# An antibody Fv at the surface of Weissella Veg protein

The starting design was an antibody Fv that sat across helices, strands and loops of the Veg protein from Weissella, with CDR-H2 supplying its main hydrophobic contact. All structures and changes in binding were predicted by computation, and none was confirmed by measurement.

Target sequence: MPLELNEIKQQLDDHLGQQITLVTHESRHRTIEHQAIVRETFPAVFVLDLEQTGHEFDRASFSYTDILTENIEITFS

Starting design: VH: EVQLVESGGGLVQPGGSLRLSCAASGFTISSYIMHWVRQSPGKGLEWVARINISFNLKRYADSVKGRFTISADTSKNTAYLQMNSLRAEDTAIYYCSRSDRQLRRTPAYWGQGTLVTVSS VL: DIQMTQSPILLSASVGDRVTITCRASQDIDDDLAWYQQRTNGSPRLLIYSADDLASGVPSRFSGSRSGTDFTLTISSLQPEDIADYYCQQYYSETRTFGAGTKVEIK

Folding the sequences together gives this model.
């Protein structure tokens, strides 16, 4: 477990400042695709700037466990 | 058009090895979770392995852990299943499959399968 | 591993009949349940995902439902092309588990 989380963090570290695609599940039957920028990575969580209409960004944070369990999905370009 | 084509099946002795290939077209495999699922007359469908290519996250069924390795080569748009220490119970048709993000990560597109026979 | 108990093993019915196949999970799996159809010599085809969502291109006579850990696939009016094996599959855990399958045939 810790080794896989470190690998996830390393991939996000390698993409700091880059645009990525984030998929979230807003409800049981609703999946939303966001464009986002990897803003910061911390030991347990990471922060994305989610692109909104009009080129504004909302800041959101997630745990590396959220990727491991596939509660969210991230695709690198 | 999404297509998946499995290859590399054949006859092999117990204890032997095979590598299966899943050539993908119509999409980029690094953007999806790829699966291997096998089917035998005695067990029906049995999930074998999956890979999240972006994060190199791999998961295996207990029956194959330590013997099988899932991998991908994004430059060839191809997923692989390396099967070592094969046993008679590994005899099956092996399908590769792609998840769809809109369909909650369940296998949605399937290839035609490739037959693996493990026999003395 | 999460066990998926599927019944019946064999279902014989007439064209036009309403048929029901059930699948019970050994633990709570939320709605992370799919149904697959496999015709003779064919690959599996996704019919239902998220317990009750119809996959694209699947006829509306197919439907899914959930009550707790009991899941049901229903064909409202059986057609000759529905002769196939049907499998449930959980995708709640990191591993996946299929039910043992149900063979549907026409009398």
């Amino acid at each position: 477990m810790p080794l896989e989380l470190n690998e996830i963090k390393q991939q996000l570290d390698d993409h700091l400042g880059q645009q990525i695609t984030l998929v979230t599940h807003e409800s049981r039957h609703r999946t939303i695709e966001h464009q986002a920028i990897v803003r910061e990575t911390f030991p347990a969580v990471f922060v994305l700037d989610l692109e909104q209409t009009g080129h504004e960004f909302d800041r959101a944070s997630f745990s590396y466990t959220d990727i491991l369990t596939e509660n969210i999905e991230i695709t690198f370009s | 058009e999404v297509q998946l084509v499995e290859s590399g099946g054949g006859l092999v002795q117990p204890g032997g090895s095979l590598r299966l290939s899943c050539a993908a077209s119509g999409f980029t495999i690094s953007s999806y979770i790829m699966h291997w699922v096998r089917q035998s007359p005695g067990k029906g469908l049995e999930w074998v392995a999956r890979i999240n290519i972006s994060f190199n996250l791999k998961r295996y069924a207990d029956s194959v852990k330590g013997r099988f390795t899932i991998s991908a080569d994004t430059s060839k748009n191809t997923a692989y299943l390396q099967m070592n220490s094969l046993r008679a119970e590994d005899t099956a048709i092996y399908y590769c499959s792609r998840s769809d993000r809109q369909l909650r990560r369940t296998p949605a597109y399937w290839g035609q399968g490739t037959l693996v026979t493990v026999s003395s | 591993d999460i066990q998926m108990t599927q019944s019946p093993i064999l279902l014989s019915a007439s064209v036009g009949d309403r048929v029901t196949i059930t699948c019970r999970a050994s633990q709570d799996i939320d709605d992370d349940l799919a149904w697959y159809q496999q015709r003779t010599n064919g690959s599996p085809r996704l019919l239902i995902y998220s317990a009750d969502d119809l996959a694209s291109g699947v006829p509306s006579r197919f439907s899914g439902s959930r009550s707790g850990t009991d899941f049901t696939l229903t064909i409202s009016s059986l057609q000759p092309e529905d002769i196939a094996d049907y499998y449930c599959q959980q995708y709640y855990s990191e591993t996946r588990t299929f039910g043992a399958g149900t063979k549907v045939e026409i009398k």

Numbering is sequential along each chain, with antibody residues labelled heavy or light. Heavy F55 lay against target I8, Q11, I67, I74 and F76, and heavy L57 against target E4, I8 and L68. Heavy R50, heavy R105 and light R96 formed salt bridges with target E70, while heavy R59 paired with target E4. Light D31 and D53 met the target loop at R28 and H29.

Each round mutated the parent, the best design up to that point, and was compared with it.

## The region around target E70

Round 1 combined heavy I33Y with light E94T. The variant was expected to be a stronger binder and became the parent. Heavy Y33 rested on target E70, as the isoleucine had. Light E94 had only grazed target L68 and T69, whereas threonine packed against T69 and E70. Removing a negative charge near a glutamate may have helped, though neither mutation was tested alone. The CDR-H3 contacts also shifted: heavy R104 gained a salt bridge to target E73, while heavy R105 lost its bridge to E70.

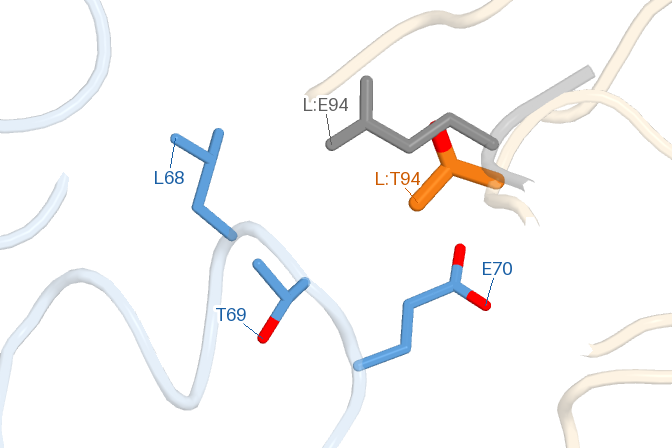
Light E94T beside target L68, T69 and E70, with the old side chain gray, the new one orange and target residues blue. Throughout, dashed lines are the polar contacts of just the one model drawn; the discussion ignores those that don't recur across predictions.

In round 2, heavy Q102H and light T94L gave what was expected to be a weaker binder. Leucine kept the threonine's contacts with target T69 and E70, and histidine replaced glancing contacts with a hydrogen bond to target E33. However, heavy R104 lost its salt bridge to target E73, which may have outweighed that gain.

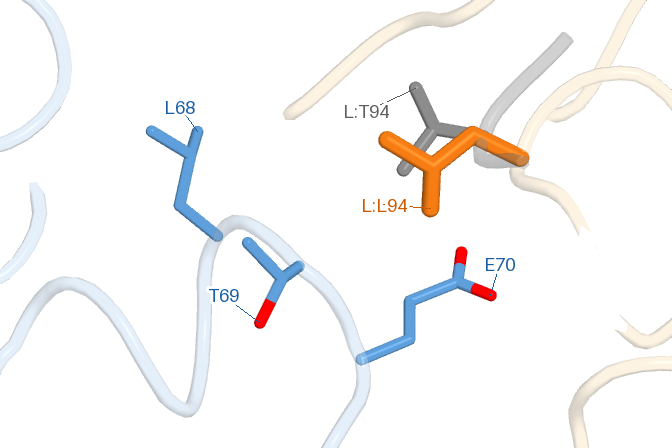
Light T94L near target L68, T69 and E70.

Round 3 paired heavy Y33H with heavy N52A, and a much weaker binder was expected. Histidine hydrogen-bonded to target E73 in place of the tyrosine's packing on E70, and alanine lost the asparagine's faint touch on target I67. The new bond apparently did not make up for the lost contact.

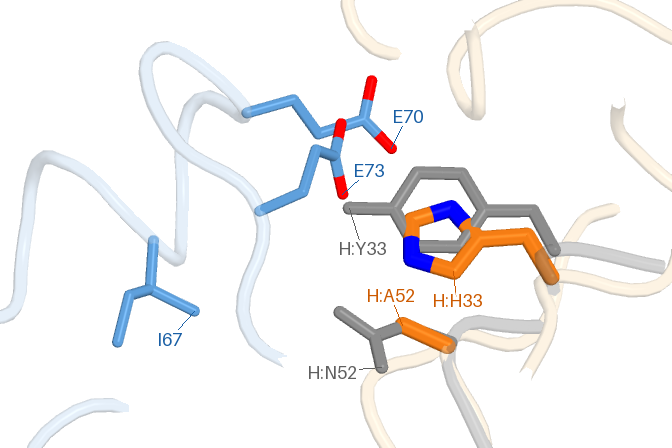
Heavy Y33H and N52A with target I67, E70 and E73.

## CDR-H2 and the face around target I67

With heavy F55R and R104V, round 4 was expected to yield a far weaker binder. The complex could not be modelled reliably, so the new contacts were unknown. Arginine put a charge where phenylalanine had covered a largely hydrophobic patch, and valine could not reproduce the bonds from heavy R104 to target E73 and T75. Either change could have been costly.

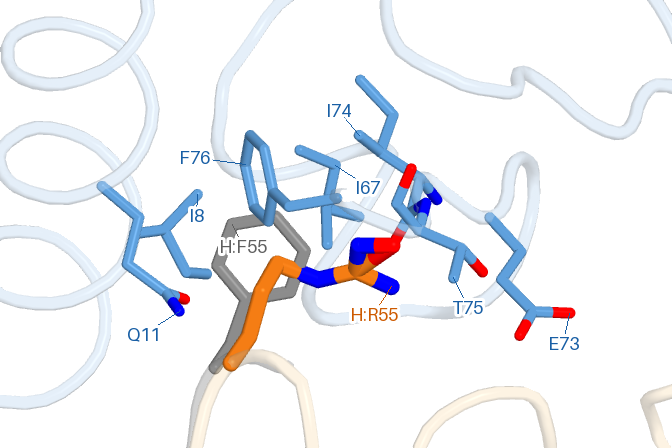
Heavy F55R with target I8, Q11, I67, I74 and F76.

Round 5 introduced heavy N52L, F55V and R101H, for an expected binder much weaker than the parent. Again the placement was uncertain. Valine is hydrophobic but probably too short to span the phenylalanine's patch. The variant also gave up the arginine that bridged to target E33 and added a leucine near target I67.

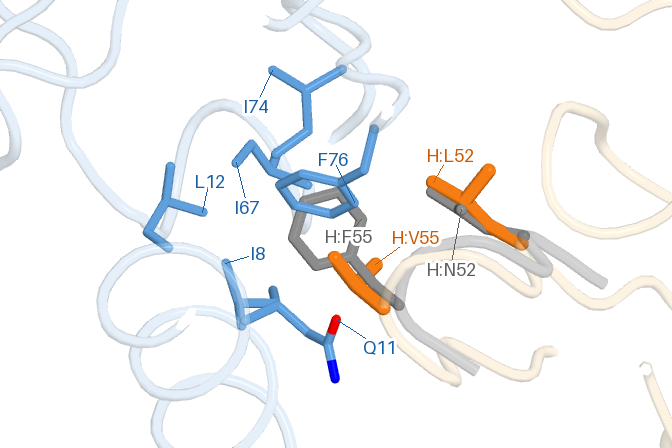
Heavy F55V and N52L at the patch containing target I8, I67, I74 and F76.

Heavy S31T and R59N, in round 6, were expected to make a much weaker binder. Position 31 brushed target T75 both before and after. Asparagine at 59 lost the salt bridge to target E4 and only skimmed E70. Although heavy F55 gained contact with target L12, heavy L57 slipped off target E4 and light T94 off E70. The lost charge pair was the likelier cause.

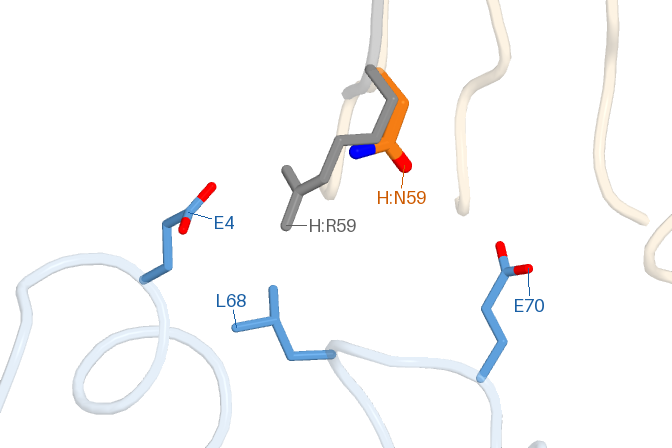
Heavy R59N with target E4, L68 and E70.

Round 7 tried heavy Y33I and N52D, and the result was expected to be a weaker binder. Isoleucine hardly reached target E70, and aspartate lost the marginal contact with target I67. Together with round 3, this suggested that tyrosine's size was useful in this parent.

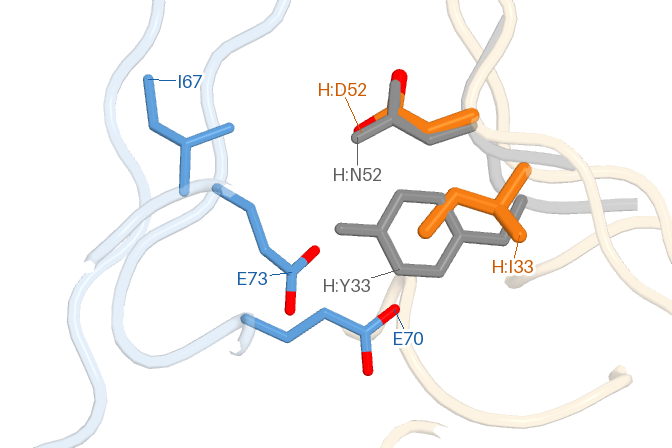
Heavy Y33I and N52D near target I67, E70 and E73.

The round 8 variant, heavy F55S with R104K, was expected to be a far weaker binder. No dependable arrangement emerged. Small, polar serine would leave the hydrophobic patch mostly uncovered. Lysine kept the charge that had faced target E73, but lacks arginine's flat, multidentate tip.

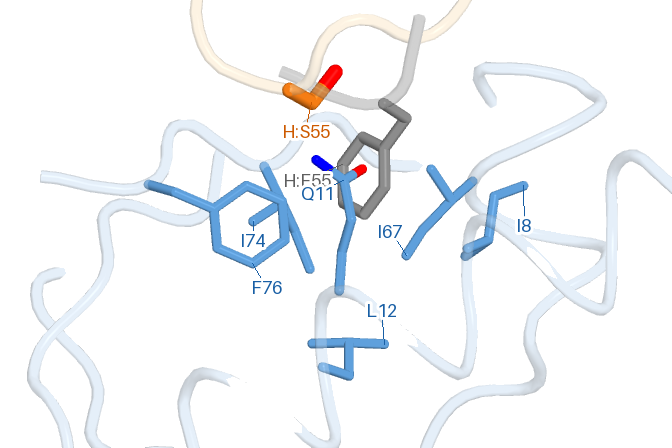
Heavy F55S with target I8, L12, I67, I74 and F76.

Round 9 brought together heavy N52D, heavy S54N and light A55Q. A stronger binder was expected, and all three passed into the new parent. Heavy S54 had simply rested on target F76. Asparagine hydrogen-bonded to the backbone of target I74 and F76 and packed against T75 and F76. An amide suits exposed backbone groups, making this the most plausible source of the gain. Heavy position 52 still only grazed target I67, and light position 55 had no lasting contact in either form.

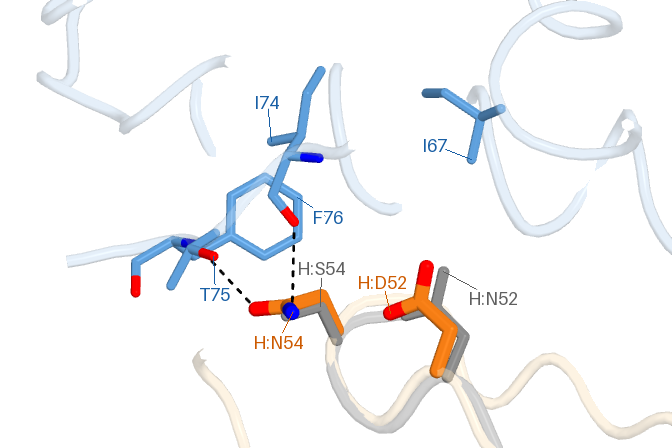
Heavy S54N and N52D beside target I67, I74, T75 and F76.

For round 10, heavy N54G, F55Y and R101I produced what was expected to be a much weaker binder, with no trustworthy model of the complex. Glycine removed the amide that bound the target backbone, tyrosine added a hydroxyl at the hydrophobic patch, and isoleucine could not bridge to target E33. Their separate costs could not be distinguished.

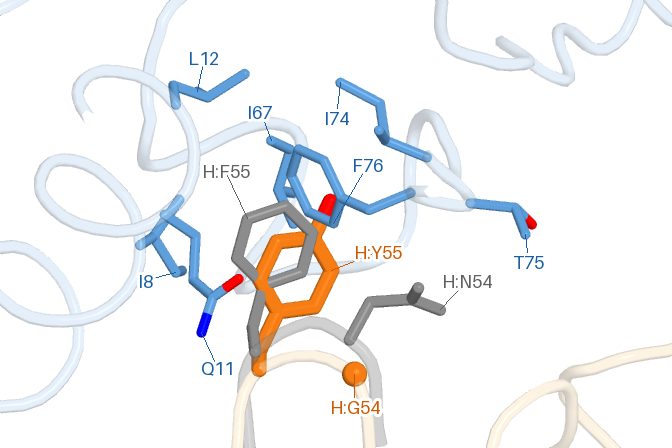
Heavy F55Y and N54G with target I8, I67, I74, T75 and F76.

Round 11 made heavy R50Y, R59H and R104N, and the Fv was expected to be a far weaker binder. Its position on the target was unresolved. The arginines had paired with target E70, E4 and E73, respectively, and heavy R104 had also lain against target V23 and H25. Stripping so much positive charge from opposite an acidic surface probably explained the decline.

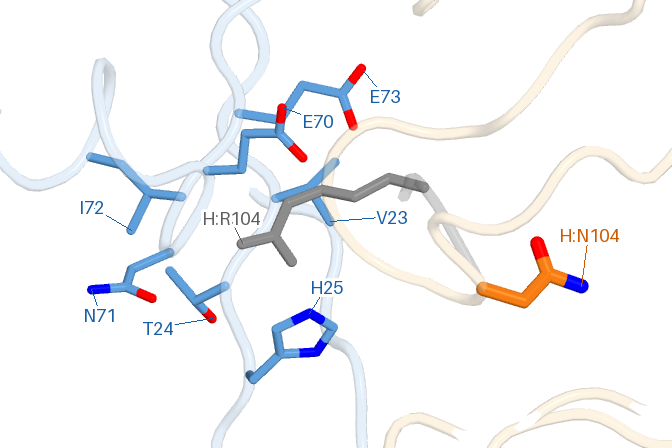
Heavy R104N, with the variant laid onto the parent's pose, near target V23, H25, E70 and E73.

After heavy K58N and light D52N in round 12, the variant was expected to be an equally strong binder, more or less, and the parent was retained. Heavy position 58 lost a fleeting contact with target E4, while light position 52 stayed at the fringe of target H29. Both charges seemed too peripheral to matter much.

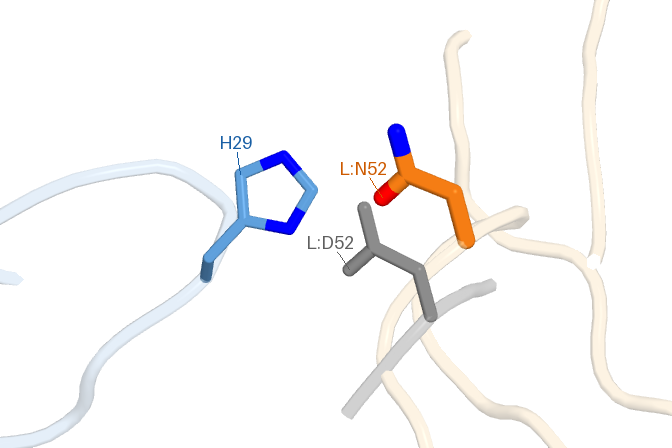
Light D52N next to target H29.

Round 13 combined heavy R50F, F55L and L57V, with a much weaker binder expected and no reliable structure obtained. Phenylalanine could not replace the salt bridge to target E70. Positions 55 and 57 stayed hydrophobic but shrank, which may have loosened their fit around target I8, I67 and L68.

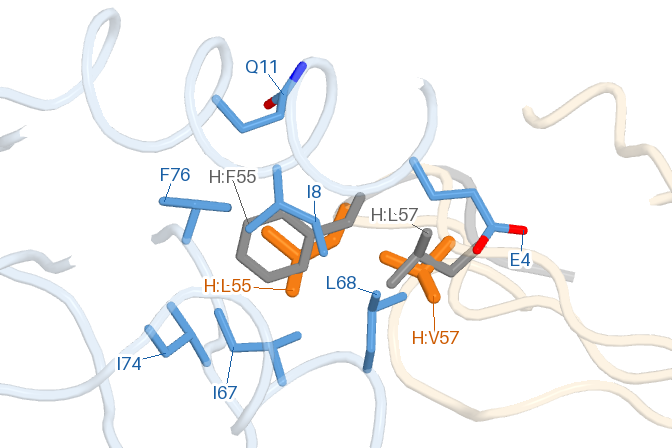
Heavy F55L and L57V with target E4, I8, I67, L68 and F76.

## CDR-H3 and the rim of the interface

Heavy Q102E and L103S made up round 14. This variant was expected to be a stronger binder and replaced the parent. Position 102 kept its backbone hydrogen bond to target T31, and position 103 made no steady contact before or after. The contacts did not explain the improvement.

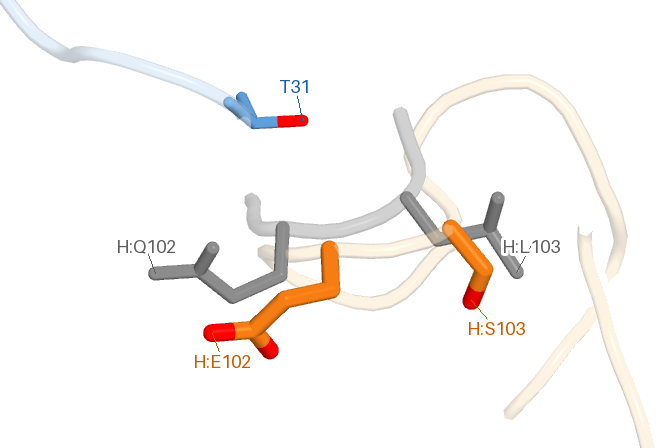
Heavy Q102E and L103S near target T31.

In round 15, heavy E102G, light D31R and light S50G led to the expectation of a far weaker binder. Light D31 had formed a salt bridge with target R28, whereas arginine, probably repelled by the like charge, lay against H29. Light position 50 lost its slight contact with target R28, and the backbone bond of heavy 102 moved from target T31 to E73. New bonds from heavy Y33 and R105 came with lost packing on target T75 and E70. The charge reversal was the clearest suspect, though glycine may also have loosened the loops.

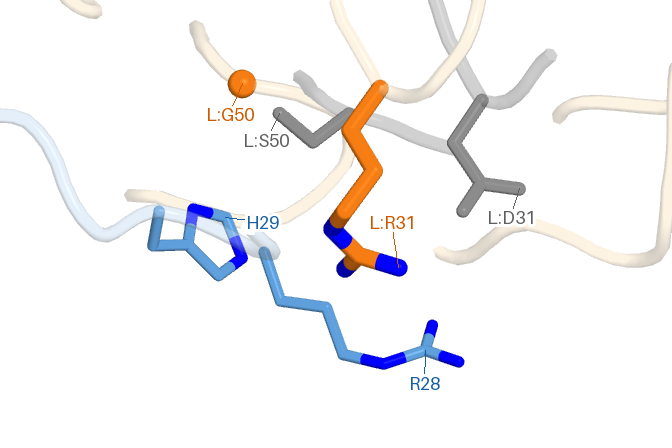
Light D31R and S50G beside target R28 and H29.

Round 16 tested heavy I29V with light T95I. Expected to be a stronger binder, it became the parent. Neither position held a steady target contact in either form, and light D31 lost its packing on target R28. Any benefit was presumably indirect, perhaps through loop shape.

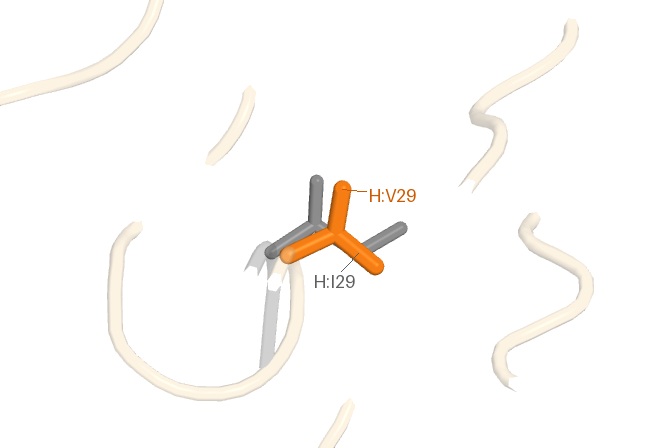
Heavy I29V, with no target residue close enough to be drawn.

Round 17 joined heavy Y33I to heavy P107M, and the product was expected to be a much weaker binder. Tyrosine had covered target E70 and E73, but isoleucine merely brushed E73. Light D31 regained packing on target R28, while heavy N54 lost it on T75. Position 107 stayed away from the target, although losing proline could have relaxed CDR-H3.

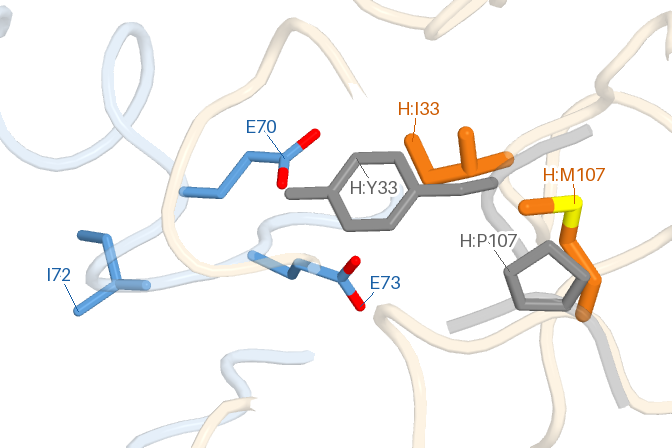
Heavy Y33I and P107M with target E70, I72 and E73.

Round 18 applied heavy F55I, heavy R105S and light R96K. A far weaker binder was expected, and its orientation remained in doubt. Isoleucine lacked the broad ring that had covered the hydrophobic patch, serine was probably too short to reach target H25, and lysine may have paired less well than arginine with target E70.

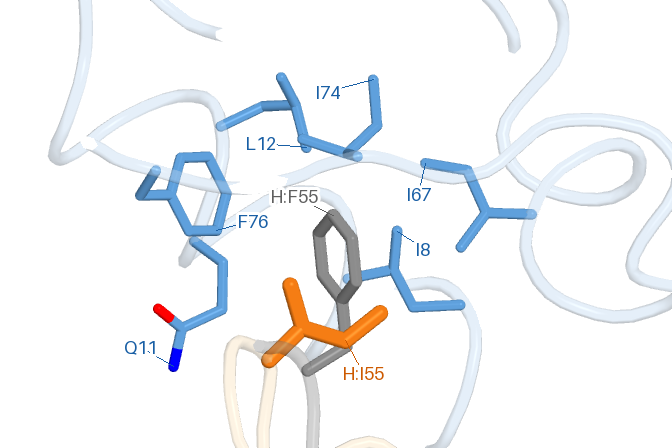
Heavy F55I with target I8, L12, I67, I74 and F76.

## The whole interface

The best design came from round 16. It carried heavy I29V, I33Y, N52D, S54N, Q102E and L103S, with light A55Q, E94T and T95I. Its interface was modelled with confidence, and it was expected to be a much stronger binder than the starting Fv.

Final design: VH: EVQLVESGGGLVQPGGSLRLSCAASGFTVSSYYMHWVRQSPGKGLEWVARIDINFNLKRYADSVKGRFTISADTSKNTAYLQMNSLRAEDTAIYYCSRSDRESRRTPAYWGQGTLVTVSS VL: DIQMTQSPILLSASVGDRVTITCRASQDIDDDLAWYQQRTNGSPRLLIYSADDLQSGVPSRFSGSRSGTDFTLTISSLQPEDIADYYCQQYYSTIRTFGAGTKVEIK

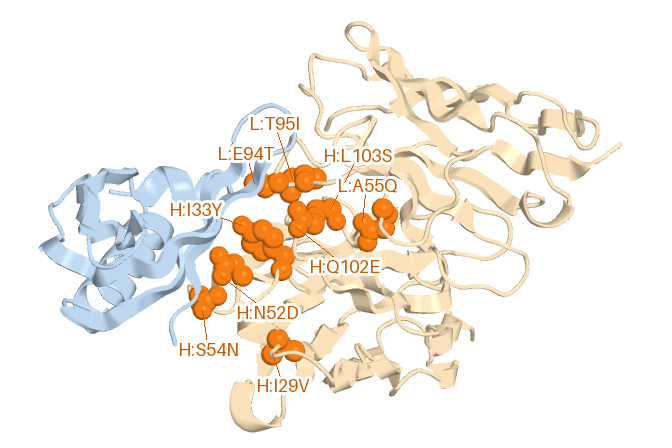
The whole final complex, with the target pale blue, the binder pale orange and side chains that differ from the start as orange spheres.

The predictions favored a hydrophobic center made of phenylalanine at heavy 55, on target I8, L12, I67, I74 and F76, and leucine at heavy 57. Every variant replacing that phenylalanine fared far worse, though each carried other mutations too. Nearby, they favored asparagine at heavy 54 for the target backbone, tyrosine at heavy 33 over target E70 and E73, and a small neutral threonine at light 94.

Around this center, the favored designs matched the target's charges. Arginines at heavy 50 and light 96 faced target E70, and those at heavy 59, 101 and 104 faced target E4, E33 and E73. Aspartates at light 31 and 53 met target R28 and H29. The predictions argued against shrinking or adding polarity to the hydrophobic center, removing those arginines, or placing a positive charge opposite target R28.